User: What surface of gluconokinase does this minibinder cover?

Target: MAGQSIIIMGVSGCGKSSVGAAIANALGAKFIDGDDLHPRANIQKMASGQPLDDNDRAPWLERLNDAAYSLRHKNEVGLIVCSSLKRRYRDRLRQDNPEMLFLYMKGSFDVILERLKARAGHFMPTDLLKSQFEALEEPAANETDVVSIDIDGDFDEVVARGLAALRNAGVVSRR

Starting binder: STMSLDQFKALLKKIKMSESDSKILIEFFNYIKDPGTKRVDPRGMYKAMMAVLMARSGDGDIEVLFR

In silico complex, binder last:
Amino acid sequence: MAGQSIIIMGVSGCGKSSVGAAIANALGAKFIDGDDLHPRANIQKMASGQPLDDNDRAPWLERLNDAAYSLRHKNEVGLIVCSSLKRRYRDRLRQDNPEMLFLYMKGSFDVILERLKARAGHFMPTDLLKSQFEALEEPAANETDVVSIDIDGDFDEVVARGLAALRNAGVVSRR
Amino acid sequence: STMSLDQFKALLKKIKMSESDSKILIEFFNYIKDPGTKRVDPRGMYKAMMAVLMARSGDGDIEVLFR
């Protein structure tokens, strides 16, 4: 009856965009890069060399929440890419979106580091990846709207795991 | 127009980029620079700076730099 929003979450380098886009295509779903919804002020602050804080994040998370709300009420399926590393961010996204699912692309530091090295010709900012894992608050057992997949595998294998996990959670293809 | 490494370092100082993130961005400059001129398109470095700052903030994904 109603539409379905899915947040593709995980640390930087886990394949959120590439795997997420392939999953969205297979489902006939919309694909939304959450970074495209930053308010202008956030873009300007980062362009001046400053990182964002939670006051800056609040209006951005609101826009992502609104996008998910719109999908539900327009009877659409959509995947929204957002790292969602902390529980308070996930709680803001799920607010008033009770059907929302999170697809957690779970991988170890070593798995993700090796995948990034293979793509980058050995440029990889290890400290930046480490900070992602330090920020990560793993989904808790009571976050029953989170489905996890292991990203250790080739691209097609991970896409298949994501599709299977979402279909098993009740997501219906719109093709 | 293109940007030299010295120009990029001056920009990083001007905007008070952290030492650790400056190191990351200088390494990326050297990864993408034209081998002959040793210069880069400033738009590529702007994209890299945004990706690093978004990732440092726990929001962004550095994977975009490798596309």

Expert: The binder's third helix lies against the target's Ile43 to Gly49 stretch and Leu128. The following loop approaches the target's Ser12, Lys16 and Arg57, while the second and fourth helices meet its Phe123. Every structure and outcome here is computed, with nothing measured in a lab.

User: In the binder's loop, Asp59 contacts the target's Arg57, Trp60 and Ser83, and Asp61 its Ser12, Gly13 and Lys16. I can only afford designs predicted to improve binding. Does D59M/D61E qualify?

Expert: It qualifies; predicted binding rises sharply, making this the parent sequence for further substitutions. Met59 trades the Arg57 salt bridge for packing against the target's His38, Leu52 and Trp60. Glu61 keeps the Lys16 salt bridge and reaches the backbone of the target's Ser17. A hydrophobic residue and a longer acid may suit these spots, though their contributions can't be separated.

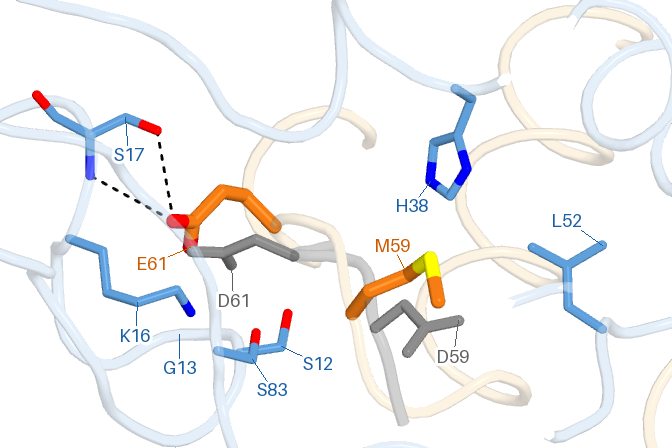
D59M/D61E near the target's Lys16, Ser17, His38 and Leu52, with old side chains gray, new ones orange and target residues blue. In every panel, a dashed line is a polar contact in that particular model; the description keeps to bonds found in a majority of the models.

User: The binder's Leu53 rests on the target's Met46 and Gly49 to Pro51, and Ser57 hydrogen bonds to its Leu52 backbone. Would L53E/S57D help or hurt the interaction?

Expert: Hurt, and badly, in the prediction. The binder shifts, and both acids pair with the target's Arg57. Crowding two negative charges around one arginine may not repay the lost leucine packing.

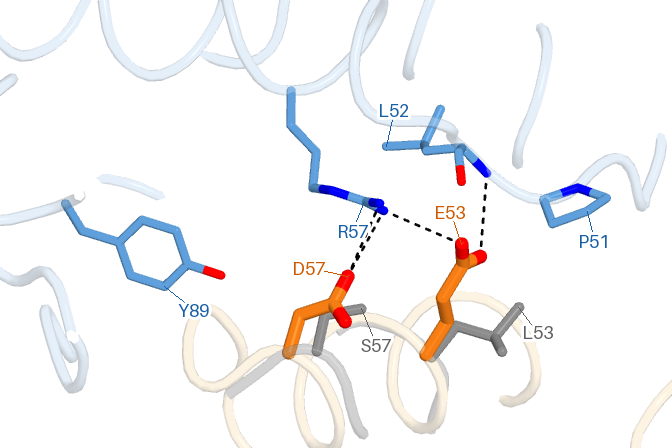
L53E/S57D by the target's Pro51, Leu52, Arg57 and Tyr89, with the old binder overlaid on the new pose.

User: The binder's Ala55 touches the target's Leu128, and its backbone bonds to Gln132. Does A55E help or hurt?

Expert: It hurts predicted binding severely. No reliable pose emerges, so any explanation is tentative, but a charge is probably unwelcome beside that leucine.

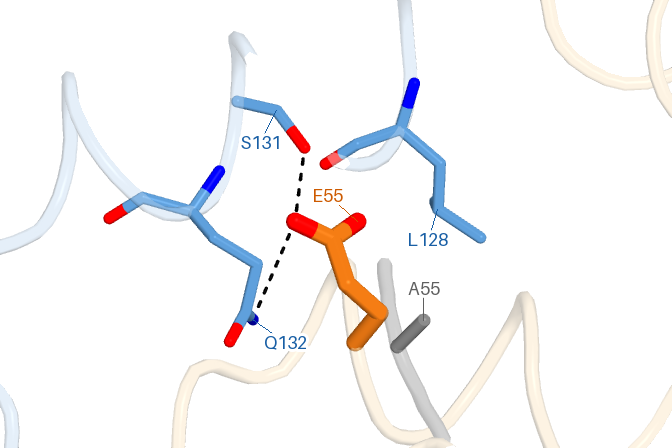
A55E near the target's Leu128, Ser131 and Gln132.

User: The parent sequence still has Leu53 on the target's Met46 patch and Ala55 on its Leu128. Does L53E/A55L qualify as an improvement?

Expert: It does; predicted binding goes up, and this becomes the parent sequence. In a shifted pose, Glu53 forms a salt bridge with the target's Arg57 and Leu55 packs against its Leu128. The binder's Leu11 and Ile15 also settle onto the target's Pro51. Each residue seems to match its neighbor's chemistry, and Glu53 evidently can work without Asp57.

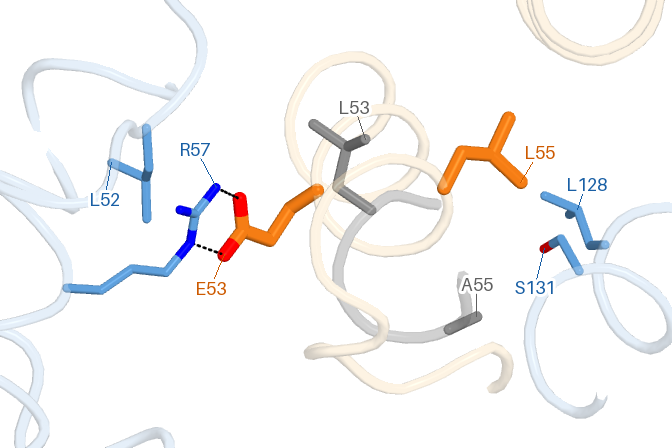
L53E/A55L by the target's Leu52, Arg57, Leu128 and Ser131, with the old binder overlaid on the new pose.

User: The binder's Tyr46 contacts the target's Met46 through packing and a backbone bond, while Met49 covers its Met46, Gly49, Gln50 and Pro51. Would Y46M/M49S help or hurt?

Expert: Hurt, by a wide predicted margin. The binder's new Met46 keeps the tyrosine's contacts, while Ser49 replaces much of the methionine's packing with hydrogen bonds to the target's backbone. Lost nonpolar coverage is a plausible cause, although neither substitution is isolated.

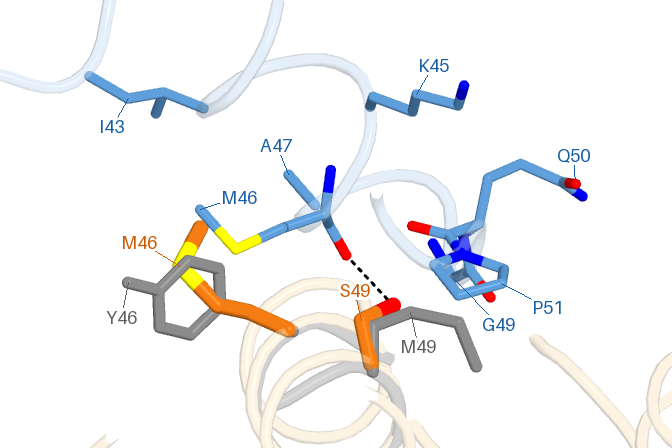
Y46M/M49S beside the target's Met46, Ala47, Gly49, Gln50 and Pro51.

User: The binder's Glu53 pairs with the target's Arg57, and the Gly58 backbone bonds to its Gln132. Does E53D/G58V help or hurt?

Expert: It hurts greatly in the prediction, leaving no dependable pose. Aspartate may be too short for the salt bridge, or valine may resist a loop shape that glycine allows.

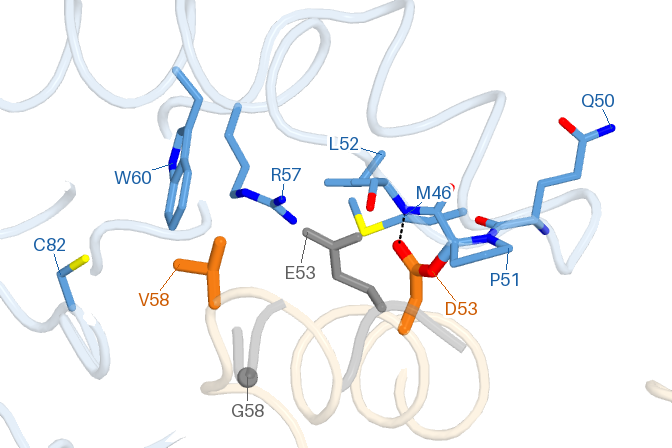
E53D/G58V near the target's Leu52, Arg57, Trp60 and Cys82.

User: The binder's Leu65 only grazes the target's Leu128, and Glu53 still holds its Arg57. Is E53D/L65Y worth my budget?

Expert: It isn't; predicted binding falls steeply. The pose moves, and neither new residue keeps a consistent target contact. Both designs with Asp53 fare poorly, which suggests glutamate's reach matters, but each carries another substitution.

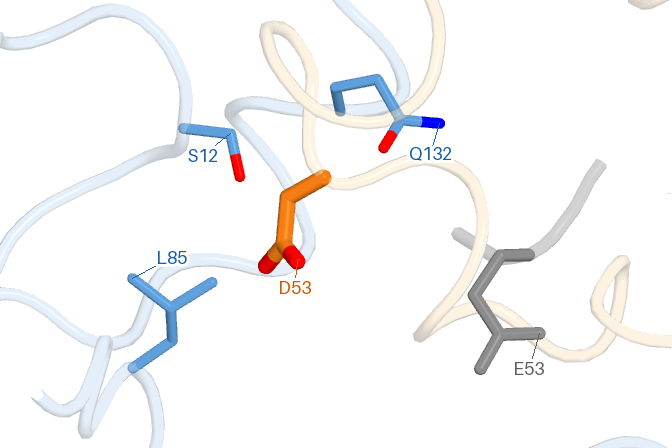
E53D with the target's Ser12, Leu85 and Gln132, and the old binder overlaid on the new pose.

User: The binder's Val52 brushes the target's Pro51. Would V52I help or hurt?

Expert: Neither, really, as modelled, so the parent sequence stands. Isoleucine makes the same faint contact, and its extra carbon apparently finds nothing to fill.

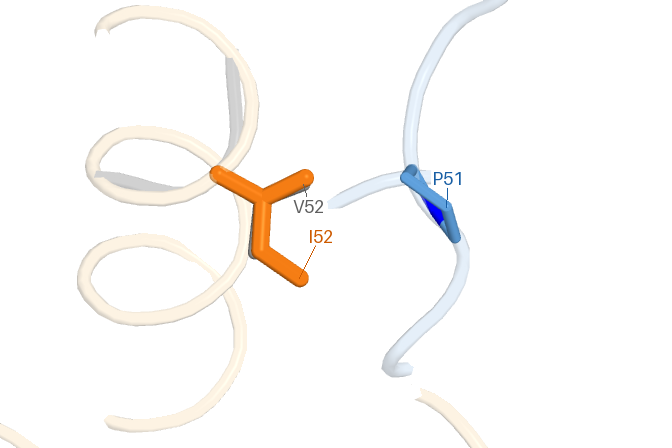
V52I beside the target's Pro51.

User: Back at the binder's Met49, which spans the target's Met46 and Gly49 to Pro51, does M49W help or hurt?

Expert: It hurts predicted binding heavily, and no trustworthy pose remains. A rigid double ring probably can't follow this surface. Together with the serine design, that suggests a need for a flexible, medium-sized hydrophobic side chain.

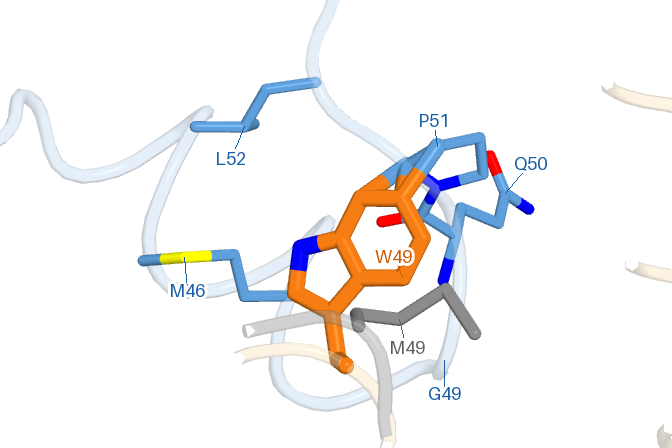
M49W by the target's Met46, Gly49, Gln50, Pro51 and Leu52.

User: On the binder's second helix, Glu27 skims the target's Phe123 and Phe28 packs against it. Does E27D/F28Y make the cut?

Expert: It doesn't; the predicted drop is large. Both new residues touch Phe123, but the binder shifts, pulling its Met3, Leu11 and Ile15 off the target's Gly49 and Pro51. The local contacts don't reveal why.

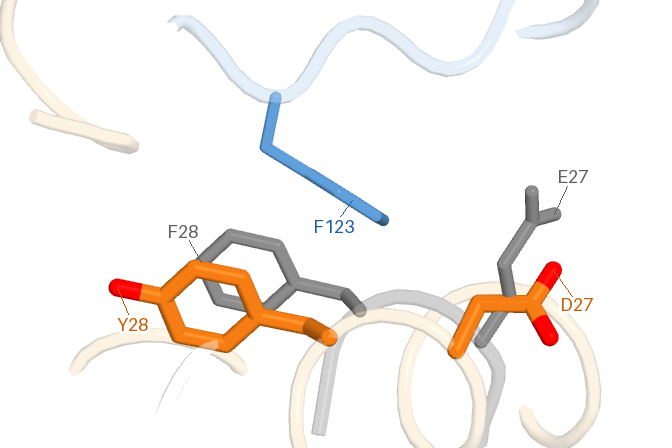
E27D/F28Y at the target's Phe123, with the old binder overlaid on the new pose.

User: Near the binder's N-terminus, Met3 lies against the target's Gly49. Would M3N help or hurt?

Expert: Hurt; predicted binding is weaker. Asn3 finds no lasting contact, probably because it is too short and polar to cover that glycine.

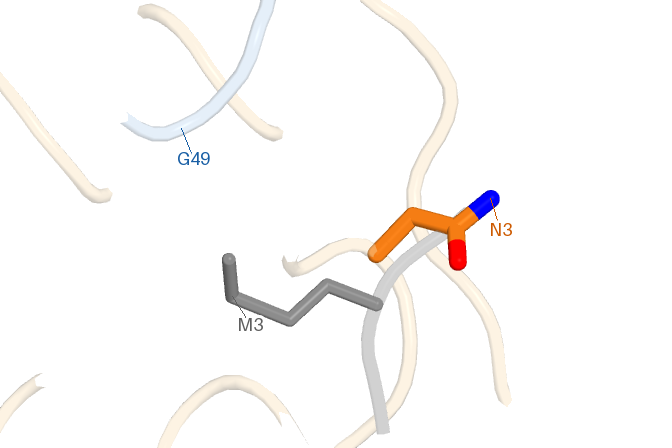
M3N near the target's Gly49.

User: With the binder's Glu27 at the edge of the target's Phe123, and Tyr46 on its Met46, does E27K/Y46Q help or hurt?

Expert: Neither, in the prediction, and the parent sequence stays. Lys27 only brushes the target's Phe123 and Asp127, while Gln46 preserves the backbone bond and packing. The tyrosine ring seems dispensable, unless the two effects cancel.

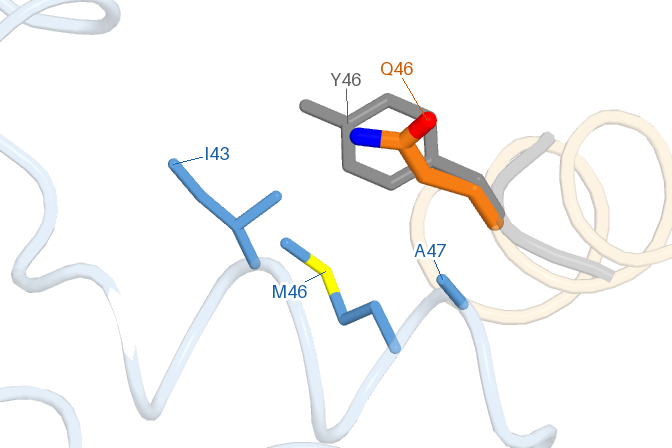
Y46Q beside the target's Ile43, Met46 and Ala47.

User: The binder's Met45 sits on the target's Ser48 and Gly49. Does M45Y earn a place in my budget?

Expert: It doesn't; predicted binding is flat. Tyr45 also reaches the target's Ala47, but the binder's Met3 leaves Gly49, among other changes. The gains and losses may balance.

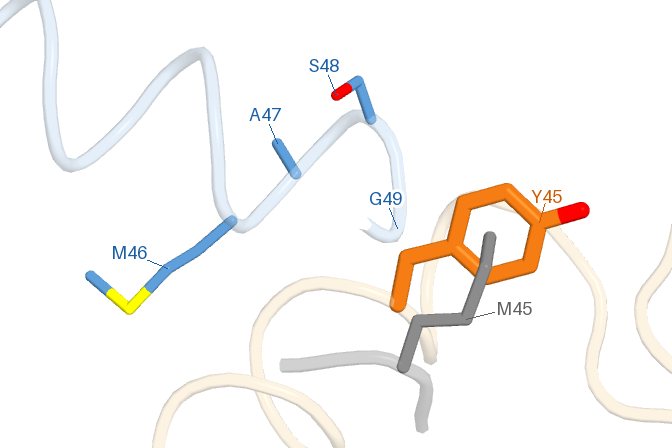
M45Y against the target's Ala47, Ser48 and Gly49.

User: The binder's Ile24 packs against the target's Asp127 and Leu128. Glu61 now bonds to its Ser12 and Ser83 and pairs with Lys16. Would I24H/E61T help or hurt?

Expert: Hurt, according to the prediction. His24 exchanges Leu128 packing for a hydrogen bond to the target's Ser131. Thr61 bonds to the target's Asp35 but has no charge to offer Lys16. Either exchange could explain the decline.

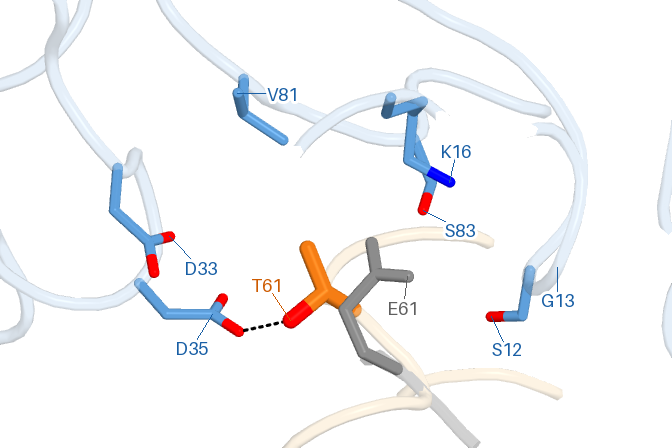
E61T among the target's Ser12, Lys16, Asp35 and Ser83.

User: The binder's Pro42, in the third helix, hardly reaches the target's Ala47. Does P42M help or hurt?

Expert: It hurts, with a large predicted loss. Met42 makes no stable target contact, and the binder moves, losing its N-terminal packing on the target's Gly49 and Pro51. Proline may matter by shaping the binder itself.

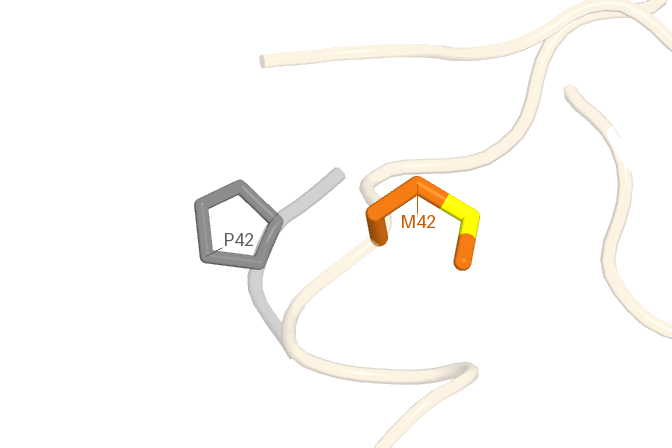
P42M with the old binder overlaid on the new pose and no target residue near enough to draw.

User: The binder's Ile62 nestles among the target's Ser12, Leu116, Leu128 and Leu129, with a backbone bond to Ser12. Glu27 grazes its Phe123. Does E27K/I62P qualify?

Expert: It doesn't; predicted binding drops sharply. In a shifted pose, Lys27 pairs with the target's Asp127, while Pro62 touches its Ser12 and Gln132 but none of the leucines. Proline also lacks the backbone NH for donating a hydrogen bond. It is the likelier cause, since Lys27 is tolerated alongside Gln46.

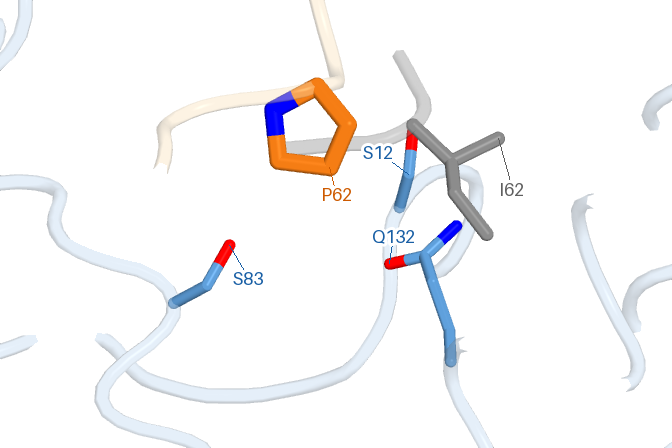
I62P near the target's Ser12, Ser83 and Gln132, with the old binder overlaid on the new pose.

User: Given the packing and backbone bond between the binder's Tyr46 and the target's Met46, would Y46W help or hurt?

Expert: Hurt, as modelled. Trp46 keeps both, but the binder's Met54 loses packing on the target's Gln132, and Glu63 on its Arg119. The bulkier ring may disturb the fit, though its own contacts don't show how.

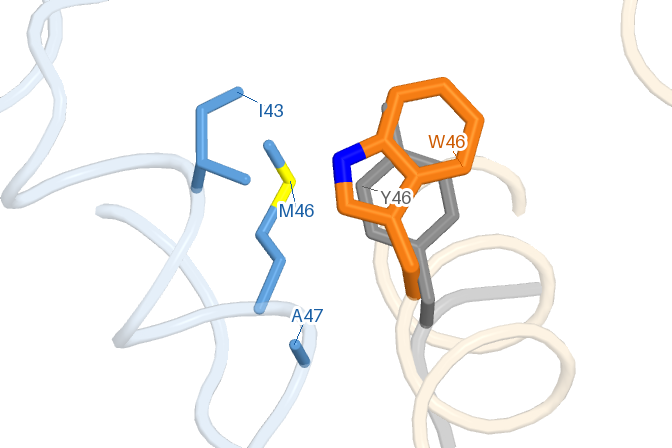
Y46W beside the target's Ile43, Met46 and Ala47.

User: The binder's Met50 also leans on the target's Met46. Does M50R help or hurt?

Expert: It helps predicted binding and becomes the parent sequence. Arg50 retains that packing and adds a salt bridge to the target's Asp35. Its long carbon chain probably stands in for methionine while its charged tip reaches the acid.

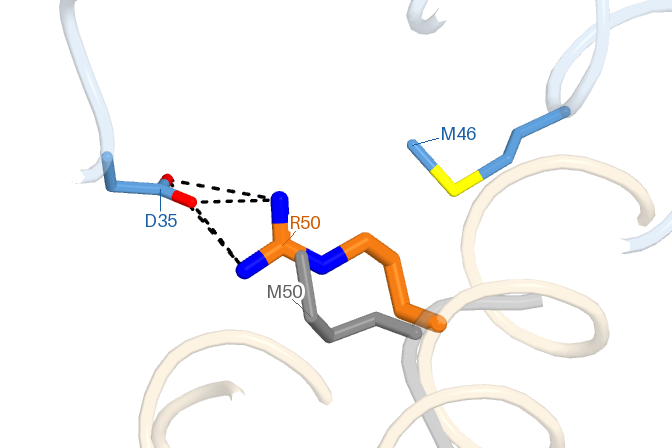
M50R with the target's Asp35 and Met46.

User: Which design comes out best, and what does this target want?

Expert: The best carries M50R/L53E/A55L/D59M/D61E. It has a confidently modelled interface and is predicted to bind far better than the starting binder.

Final binder: STMSLDQFKALLKKIKMSESDSKILIEFFNYIKDPGTKRVDPRGMYKAMRAVEMLRSGMGEIEVLFR

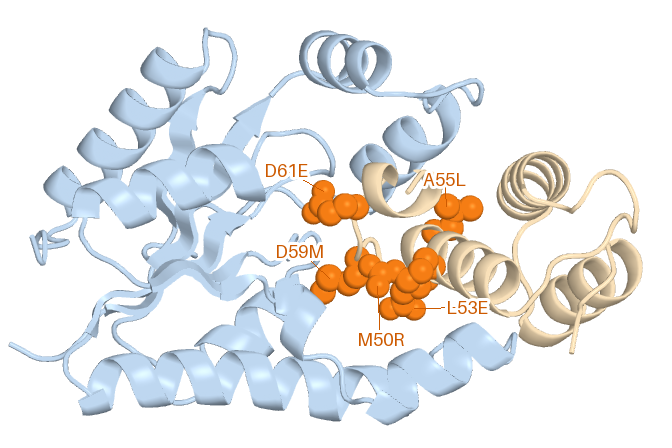
The whole final complex, with the target pale blue, the binder pale orange and side chains that differ from the start as orange spheres.

The predictions favor long charged side chains that reach opposite charges: the binder's Arg50 for the target's Asp35, Glu53 for Arg57 and Glu61 for Lys16. Of these, only Arg50 is assessed alone.

They also favor nonpolar coverage, with the binder's Met49 across the target's Met46 to Pro51 patch, Met3 on Gly49, Met59 by Trp60, and Ile62 against Leu128 and Leu129. The binder's Leu55 fits near the target's Leu128 and Ser131, and Phe28 stays on its Phe123. Binder positions 45 and 52 tolerate modest enlargement without predicted gain.

The predictions argue against glutamate at binder position 55, tryptophan at 46 or 49, asparagine at 3 and methionine in place of Pro42. With less certainty, because the evidence comes from paired substitutions, they also disfavor aspartate at 53 or 57, serine at 49, valine at 58 and proline at 62.